Mutations in a minibinder designed against ribosomal protein bS16

The target is small ribosomal subunit protein bS16 from Candidatus Woesebacteria: MVTIRLSRYGSKNSLFYRIVVVEKKRKQGGKPLDVIGFWNPTNDQKELKLDKLKSWVEKGASVTKAVEALVQKK

The starting design is a helical minibinder of 92 residues: SLEERYRRALRRFERVSGALAERAGDDDESDEVLDMNILLILMFEHLMGSGARREMRRFMRMTLSEQVDELARQIERHPAAFLEFYERHMAQ

Co-folded model of the target and the binder:
């Protein structure tokens, strides 16, 4: 099962997130299958490759509630 | 009524978020905890509005339990915004 979720990027002090595609239950700290975006909530900076998001969802990837909420955010 | 929806949403928010915060240890990095933490950050941003840079940084450094307590206070100041966010993203 492939899931699109947010992942903390860098050290524990980092306040920056990646939007990643991962295999569910395989690895919680392993390398993602793809990185399709970034989000920095402290300066409200968001980048998302929507074409990649759509492509993975068409292949059967699930999307977490957090990613859904972030995508709907303007 | 709008008041009934608000009270119901607030009760569920506090019950679900509080229970997860109490169950999660300091080092709980499960997908459920991470997903909830990020939803709380998005809710905080929605309540405070864009440009609350310093407040957001402070909020993100809080524990999950502290974040739930802080949001409870902000919800009282922003009830309509809370209800909108909760029903759209968290009520399912």
């Amino acid at each position: 099962m492939v899931t699109i979720r947010l992942s903390r990027y860098g050290s524990k002090n980092s306040l920056f997130y990646r939007i990643v595609v991962v295999e569910k239950k395989r690895k919680q700290g392993g390398k993602p299958l793809d990185v399709i975006g970034f989000w920095n909530p402290t300066n409200d900076q968001k980048e998302l490759k929507l074409d990649k998001l759509k492509s993975w969802v068409e292949k059967g990837a699930s999307v977490t509630k957090a990613v859904e909420a972030l995508v709907q955010k303007k | 009524s709008l008041e009934e929806r608000y009270r119901r949403a607030l009760r569920r928010f506090e019950r679900v978020s509080g229970a997860l915060a109490e169950r999660a240890g300091d080092d709980d990095e499960s997908d459920e905890v991470l997903d909830m933490n990020i939803l709380l950050i998005l809710m905080f941003e929605h309540l405070m509005g864009s440009g609350a840079r310093r407040e957001m940084r402070r909020f993100m450094r809080m524990t999950l339990s502290e974040q739930v307590d802080e949001l409870a206070r902000q919800i009282e100041r922003h009830p309509a915004a809370f209800l909108e966010f909760y029903e759209r993203h968290m009520a399912q």

The site spans strand residues Leu6, Leu15, Tyr17 and Trp39 of the target, a loop containing Pro41 and Thr42, and the helix that follows Thr64. Charged target residues, including Arg5, Arg8, Asp44 and Lys73, accompany this largely nonpolar surface. The binder meets it mainly through its second helix, with further contacts from its third and fifth. All structures and outcomes here are computed, and none is measured in the laboratory.

Trial 1 changes binder glutamine 92 to arginine, which is predicted to be neutral. This residue ends the chain and only grazes target Lys65, whichever side chain it carries. The starting design remains the running best.

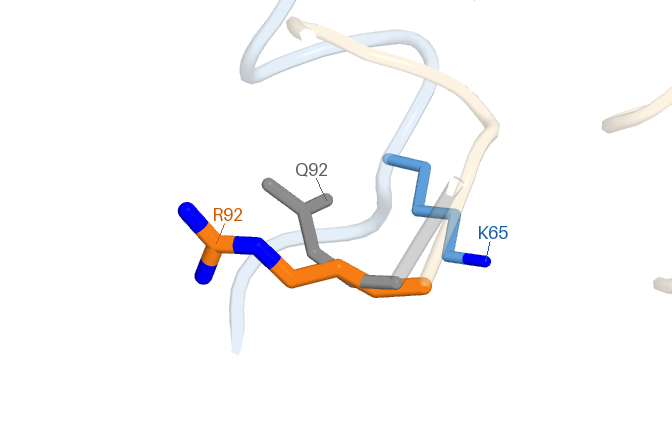
Glutamine 92 to arginine beside target Lys65, with the old side chain in gray, the new one in orange and the target in blue. Each close-up shows one of several predicted models, with close polar atoms joined by dashes; a bond that most other predictions lack is treated as absent in the text.

In trial 2, methionine 60 to glutamine leaves computed binding about level. Met60, in the binder's third helix, rests against target Leu15 and Pro41. Glutamine keeps the Pro41 contact, loses Leu15 and forms a hydrogen bond to target Thr42, so the new bond may offset the lost packing. The mutation is not kept.

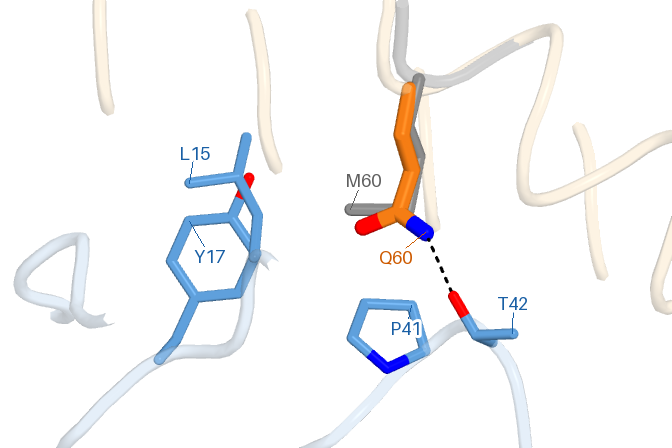
Methionine 60 to glutamine, with target Leu15, Tyr17, Pro41 and Thr42.

Trial 3, leucine 42 to lysine, gives a large predicted loss. Leu42 lies in the second helix against target Trp39, Ala69, Leu70 and Lys73. With lysine, the binder cannot be placed reliably on the target, so the new contacts are unknown. A positive charge probably suits neither the nonpolar patch nor the neighboring Lys73, and leucine stays.

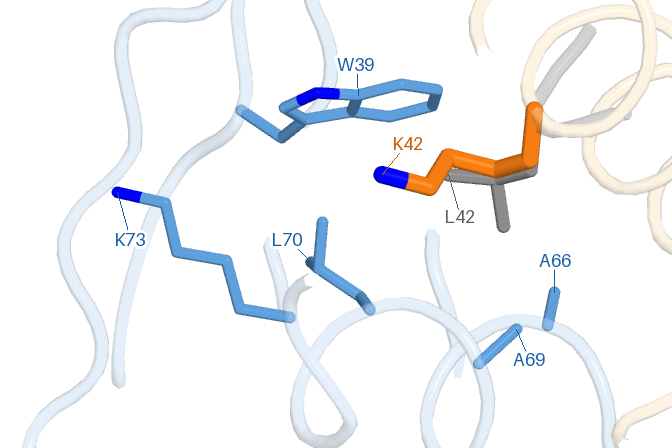
Leucine 42 to lysine, with target Trp39, Ala66, Ala69, Leu70 and Lys73.

Arginine 88 to glutamate, in trial 4, is neither favored nor disfavored by the calculation. Both side chains sit in the fifth helix and only brush target Gln72, which may be why the charge can be reversed. Elsewhere, binder Leu34 gains contact with target Arg8 and binder Ile41 with target Tyr17, without evident benefit. The running best is unchanged.

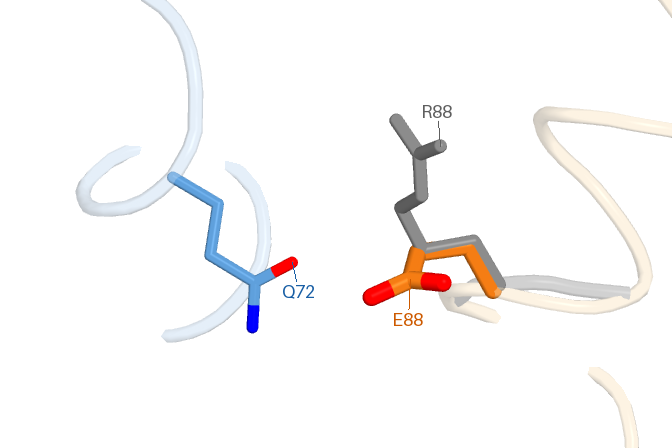
Arginine 88 to glutamate, beside target Gln72.

Trial 5 combines isoleucine 38 to tryptophan with arginine 57 to tyrosine, and the design is predicted to bind much more weakly. Ile38, in the second helix, fits against target Leu6, Tyr17 and Ala66, whereas Arg57, in the third, hardly reaches target Leu15 and Thr42. No dependable arrangement emerges for the mutant complex. Crowding by the bulky tryptophan is a plausible cause, but the two effects cannot be separated, and both mutations are dropped.

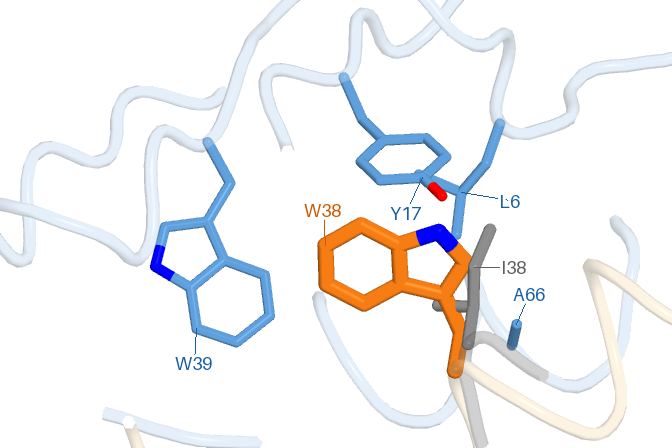
Isoleucine 38 to tryptophan, with target Leu6, Tyr17, Trp39 and Ala66.

In trial 6, aspartate 27 to glycine is predicted to be beneficial. The position lies in a binder loop and makes no lasting contact with the target before or after. Binder Ile41 gains packing against target Tyr17, but that also happens in the neutral trial 4, so the contacts do not explain the result. Glycine may ease the turn into the second helix. This design becomes the running best.

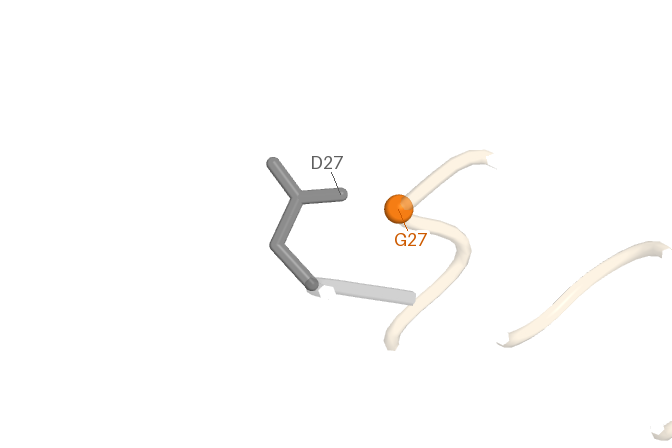
Aspartate 27 to glycine, with no target residue near enough to be drawn.

Trial 7 pairs aspartate 35 to glutamate with glutamate 45 to glutamine, and computed binding goes up. Both positions are in the second helix. Asp35 forms hydrogen bonds to target Thr64 and the backbone of Ala66, while the longer Glu35 bonds to the backbones of both Lys65 and Ala66 and lies against Ala66. These residues begin a target helix, where exposed backbone NH groups generally welcome a negative charge.

Binder Glu45 has a salt bridge to target Lys73 but sits near the like charge of target Asp44. Neutral Gln45 lies against both and forms hydrogen bonds to them and to the backbone of target Pro41, presumably relieving repulsion. Meanwhile, binder Leu42 loses its packing against target Ala69 and Lys73. Neither mutation can be credited alone, and both join Gly27 in the running best.

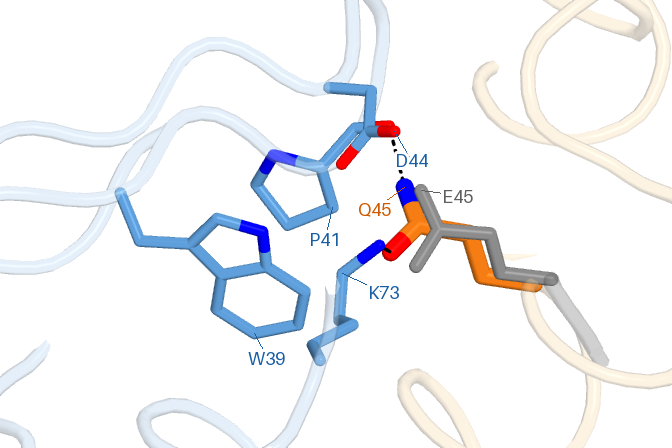
Glutamate 45 to glutamine, with target Trp39, Pro41, Asp44 and Lys73.

Glutamate 35 to glutamine, in trial 8, is strongly disfavored by the calculation. The hydrogen bonds to the backbone of target Lys65 and Ala66 disappear, as does the packing against Ala66, leaving only a glancing contact with Thr64. Because the two side chains are nearly the same size, the result suggests that the start of the target helix needs the carboxylate itself. Glu35 is retained.

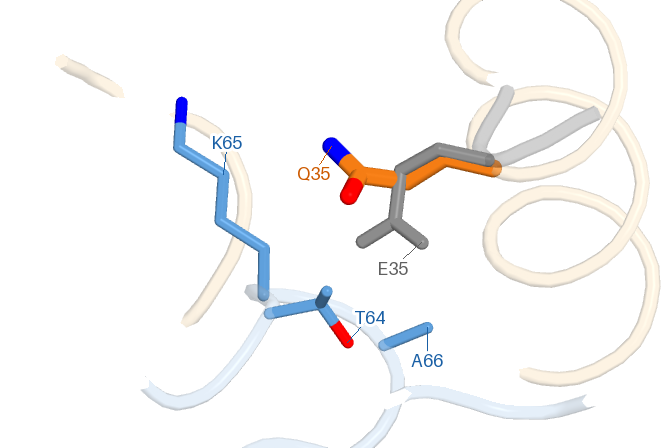
Glutamate 35 to glutamine, with target Thr64, Lys65 and Ala66.

Trial 9 makes glutamate 35 to glutamine together with histidine 89 to leucine, for a large predicted loss. In the running best, Glu35 holds the target backbone and His89, in the fifth helix, leans on target Ala69 and Gln72. The mutant's placement is too uncertain to assign contacts. Gln35 alone is already very costly, so little can be learned about Leu89, and neither is kept.

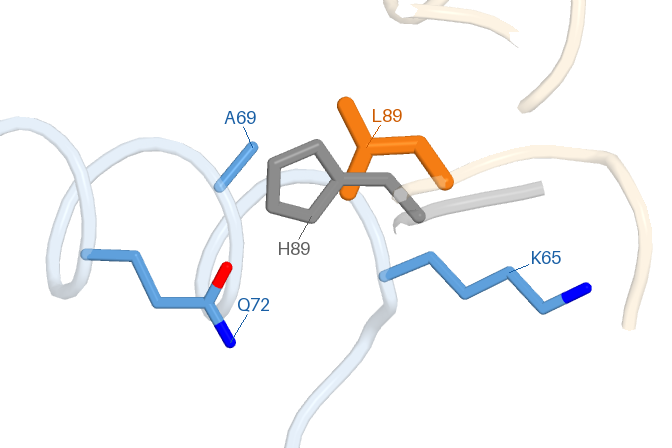
Histidine 89 to leucine, with target Lys65, Ala69 and Gln72.

With isoleucine 38 to alanine, in trial 10, the design is predicted to bind more tightly. Alanine still touches target Leu6 and Tyr17 but no longer reaches Ala66, and binder Met60 gains a backbone hydrogen bond to target Arg8. A smaller side chain may let the binder settle closer to the target's strands. Ala38 is carried forward in the new running best.

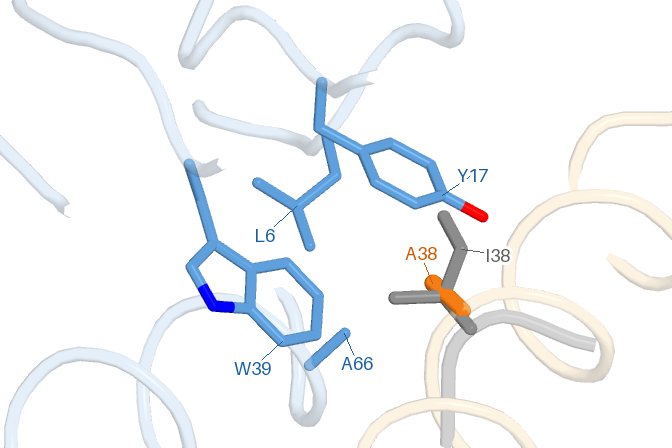
Isoleucine 38 to alanine, with target Leu6, Tyr17, Trp39 and Ala66.

Trial 11, leucine 34 to phenylalanine, is predicted to be deleterious. Leu34, in the second helix, only skims target Arg5, whereas the phenyl ring lies against target Arg8. However, the salt bridge from binder Asp31 to target Arg5 is lost, along with the packing of binder Ala38 against target Tyr17 and the hydrogen bond from binder Arg61 to target Asn13. The ring seems to gain its contact by disturbing others, and leucine stays.

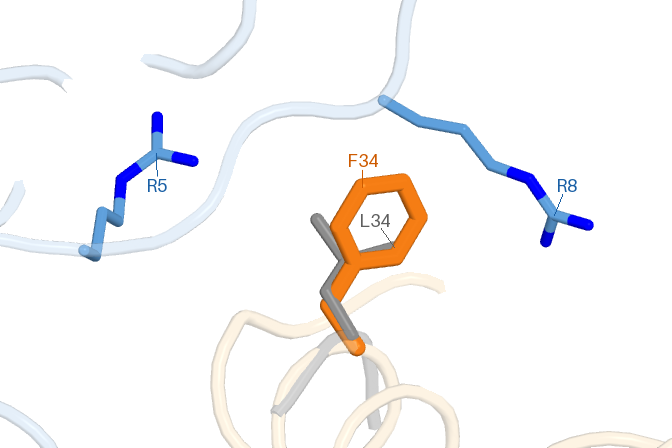
Leucine 34 to phenylalanine, with target Arg5 and Arg8.

In trial 12, glycine 18 to serine makes no clear difference to computed binding. Neither residue engages the target consistently from this position in the binder's first helix, and the mutation is not adopted.

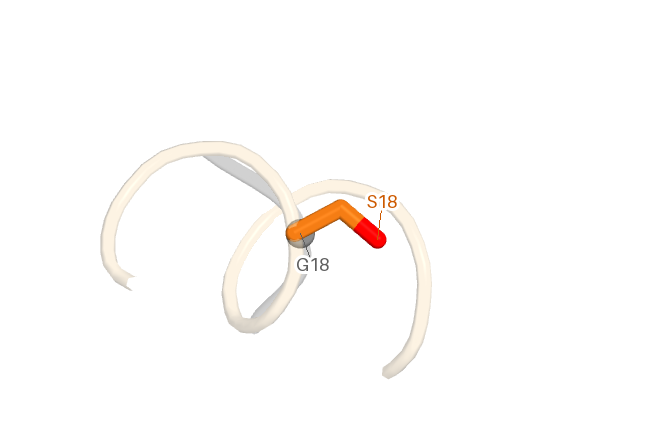
Glycine 18 to serine, with no target residue close enough to be shown.

Glutamine 92 to methionine, in trial 13, is predicted to be neutral. In the running best, the terminal Gln92 rests against target Lys65, while methionine finds no persistent partner. Together with trial 1, this suggests that the contact contributes little. Glutamine remains.

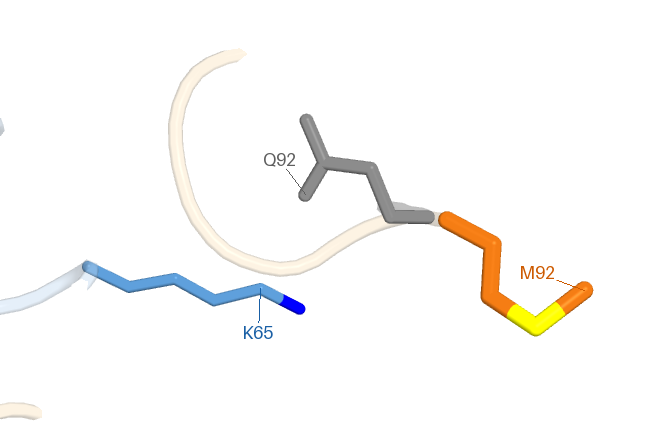
Glutamine 92 to methionine, beside target Lys65.

Trial 14 joins glutamate 35 to asparagine with leucine 42 to lysine, and computed binding goes down sharply. Asn35 keeps Glu35's contacts with target Thr64 and its bond to the Ala66 backbone, but loses the Lys65 backbone bond and the packing against Ala66. Lys42 still touches target Trp39, exchanges Ala66 and Leu70 for Ala69, and brings its charge near target Lys46. Binder Gln45 also loses its hydrogen bond to target Lys73. Trials 3 and 8 suggest that either mutation could contribute, and both are discarded.

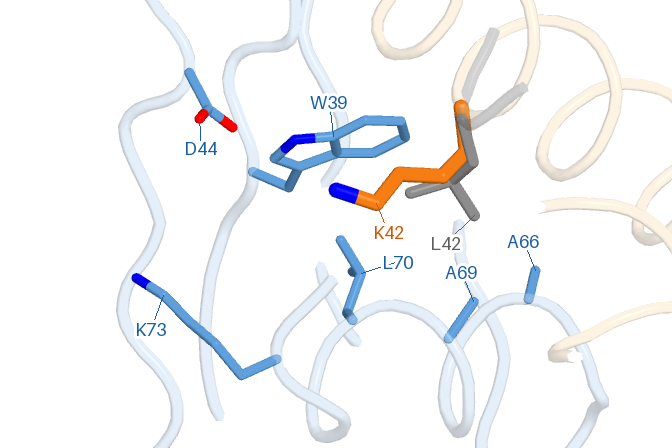
Leucine 42 to lysine, with target Trp39, Asp44, Ala66, Ala69, Leu70 and Lys73.

In trial 15, arginine 53 to lysine brings no predicted gain or loss. Arg53, in the third helix, lies against target Thr42, and lysine keeps that contact and the positive charge while also reaching target Asn43. The added contact appears to matter little, and the running best stands.

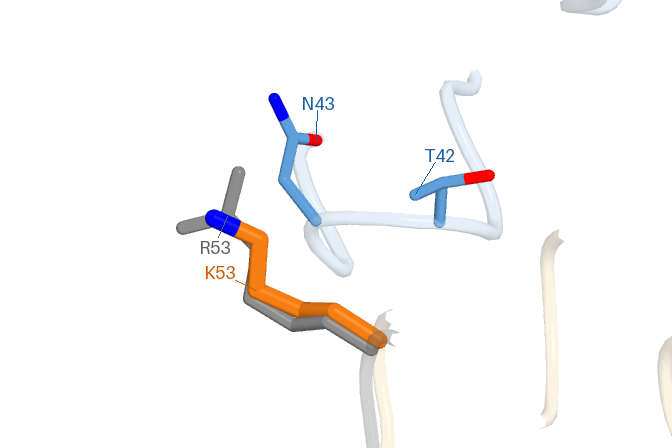
Arginine 53 to lysine, with target Thr42 and Asn43.

Trial 16 changes arginine 57 to lysine, and the design is predicted to bind about as tightly as the running best. A faint contact with target Thr42 gives way to packing against target Asn13. This third-helix position seems to accept either basic residue, and arginine is retained.

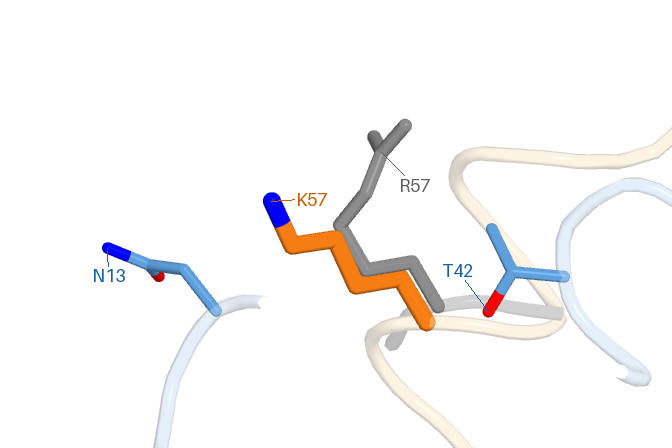
Arginine 57 to lysine, with target Asn13 and Thr42.

The best design overall is the one from trial 10: SLEERYRRALRRFERVSGALAERAGDGDESDEVLEMNALLILMFQHLMGSGARREMRRFMRMTLSEQVDELARQIERHPAAFLEFYERHMAQ

It carries aspartate 27 to glycine, aspartate 35 to glutamate, isoleucine 38 to alanine and glutamate 45 to glutamine. It is predicted to bind far more tightly than the starting design, and its interface is modelled with confidence.

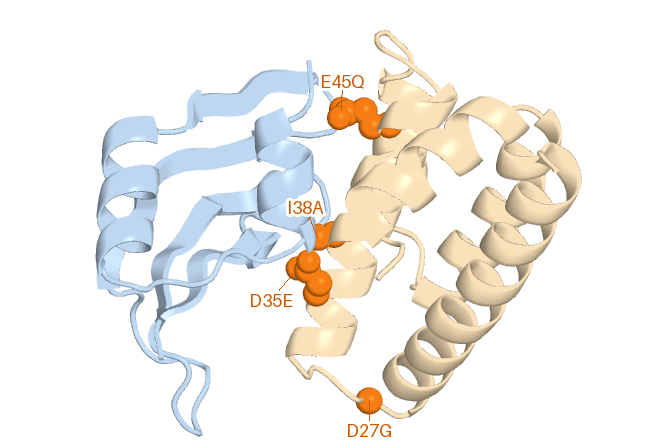
The whole final complex, with the target in pale blue, the binder in pale orange and the side chains that differ from the start as orange spheres.

Against this target, the predictions favor a binder helix with a compact nonpolar center and polar anchors on either side. Binder position 35 is best served by a carboxylate facing the backbone of target Lys65 and Ala66. At position 38, alanine is preferred to isoleucine against target Leu6 and Tyr17, and position 42 suits a nonpolar residue such as leucine against target Trp39 and Leu70. At position 45, a neutral amide can bond to both target Asp44 and Lys73, although its predicted benefit is seen only together with Glu35. Glycine is favored at loop position 27 for reasons that remain uncertain.

Binder Leu39, Ile41, Met56 and Met60 extend the modelled packing, with glutamine tolerated at position 60. Binder Asp31, Asn37 and Arg61 add polar contacts to target Arg5, Arg8 and Asn13, respectively, though none of the three is tested directly. The predictions argue against removing the charge at position 35, placing lysine at 42, or putting phenylalanine at 34, and less certainly against tryptophan at 38. They are indifferent to the single mutations tried at positions 18, 53, 57, 88 and 92, so the fit and charge of the second helix deserve attention first.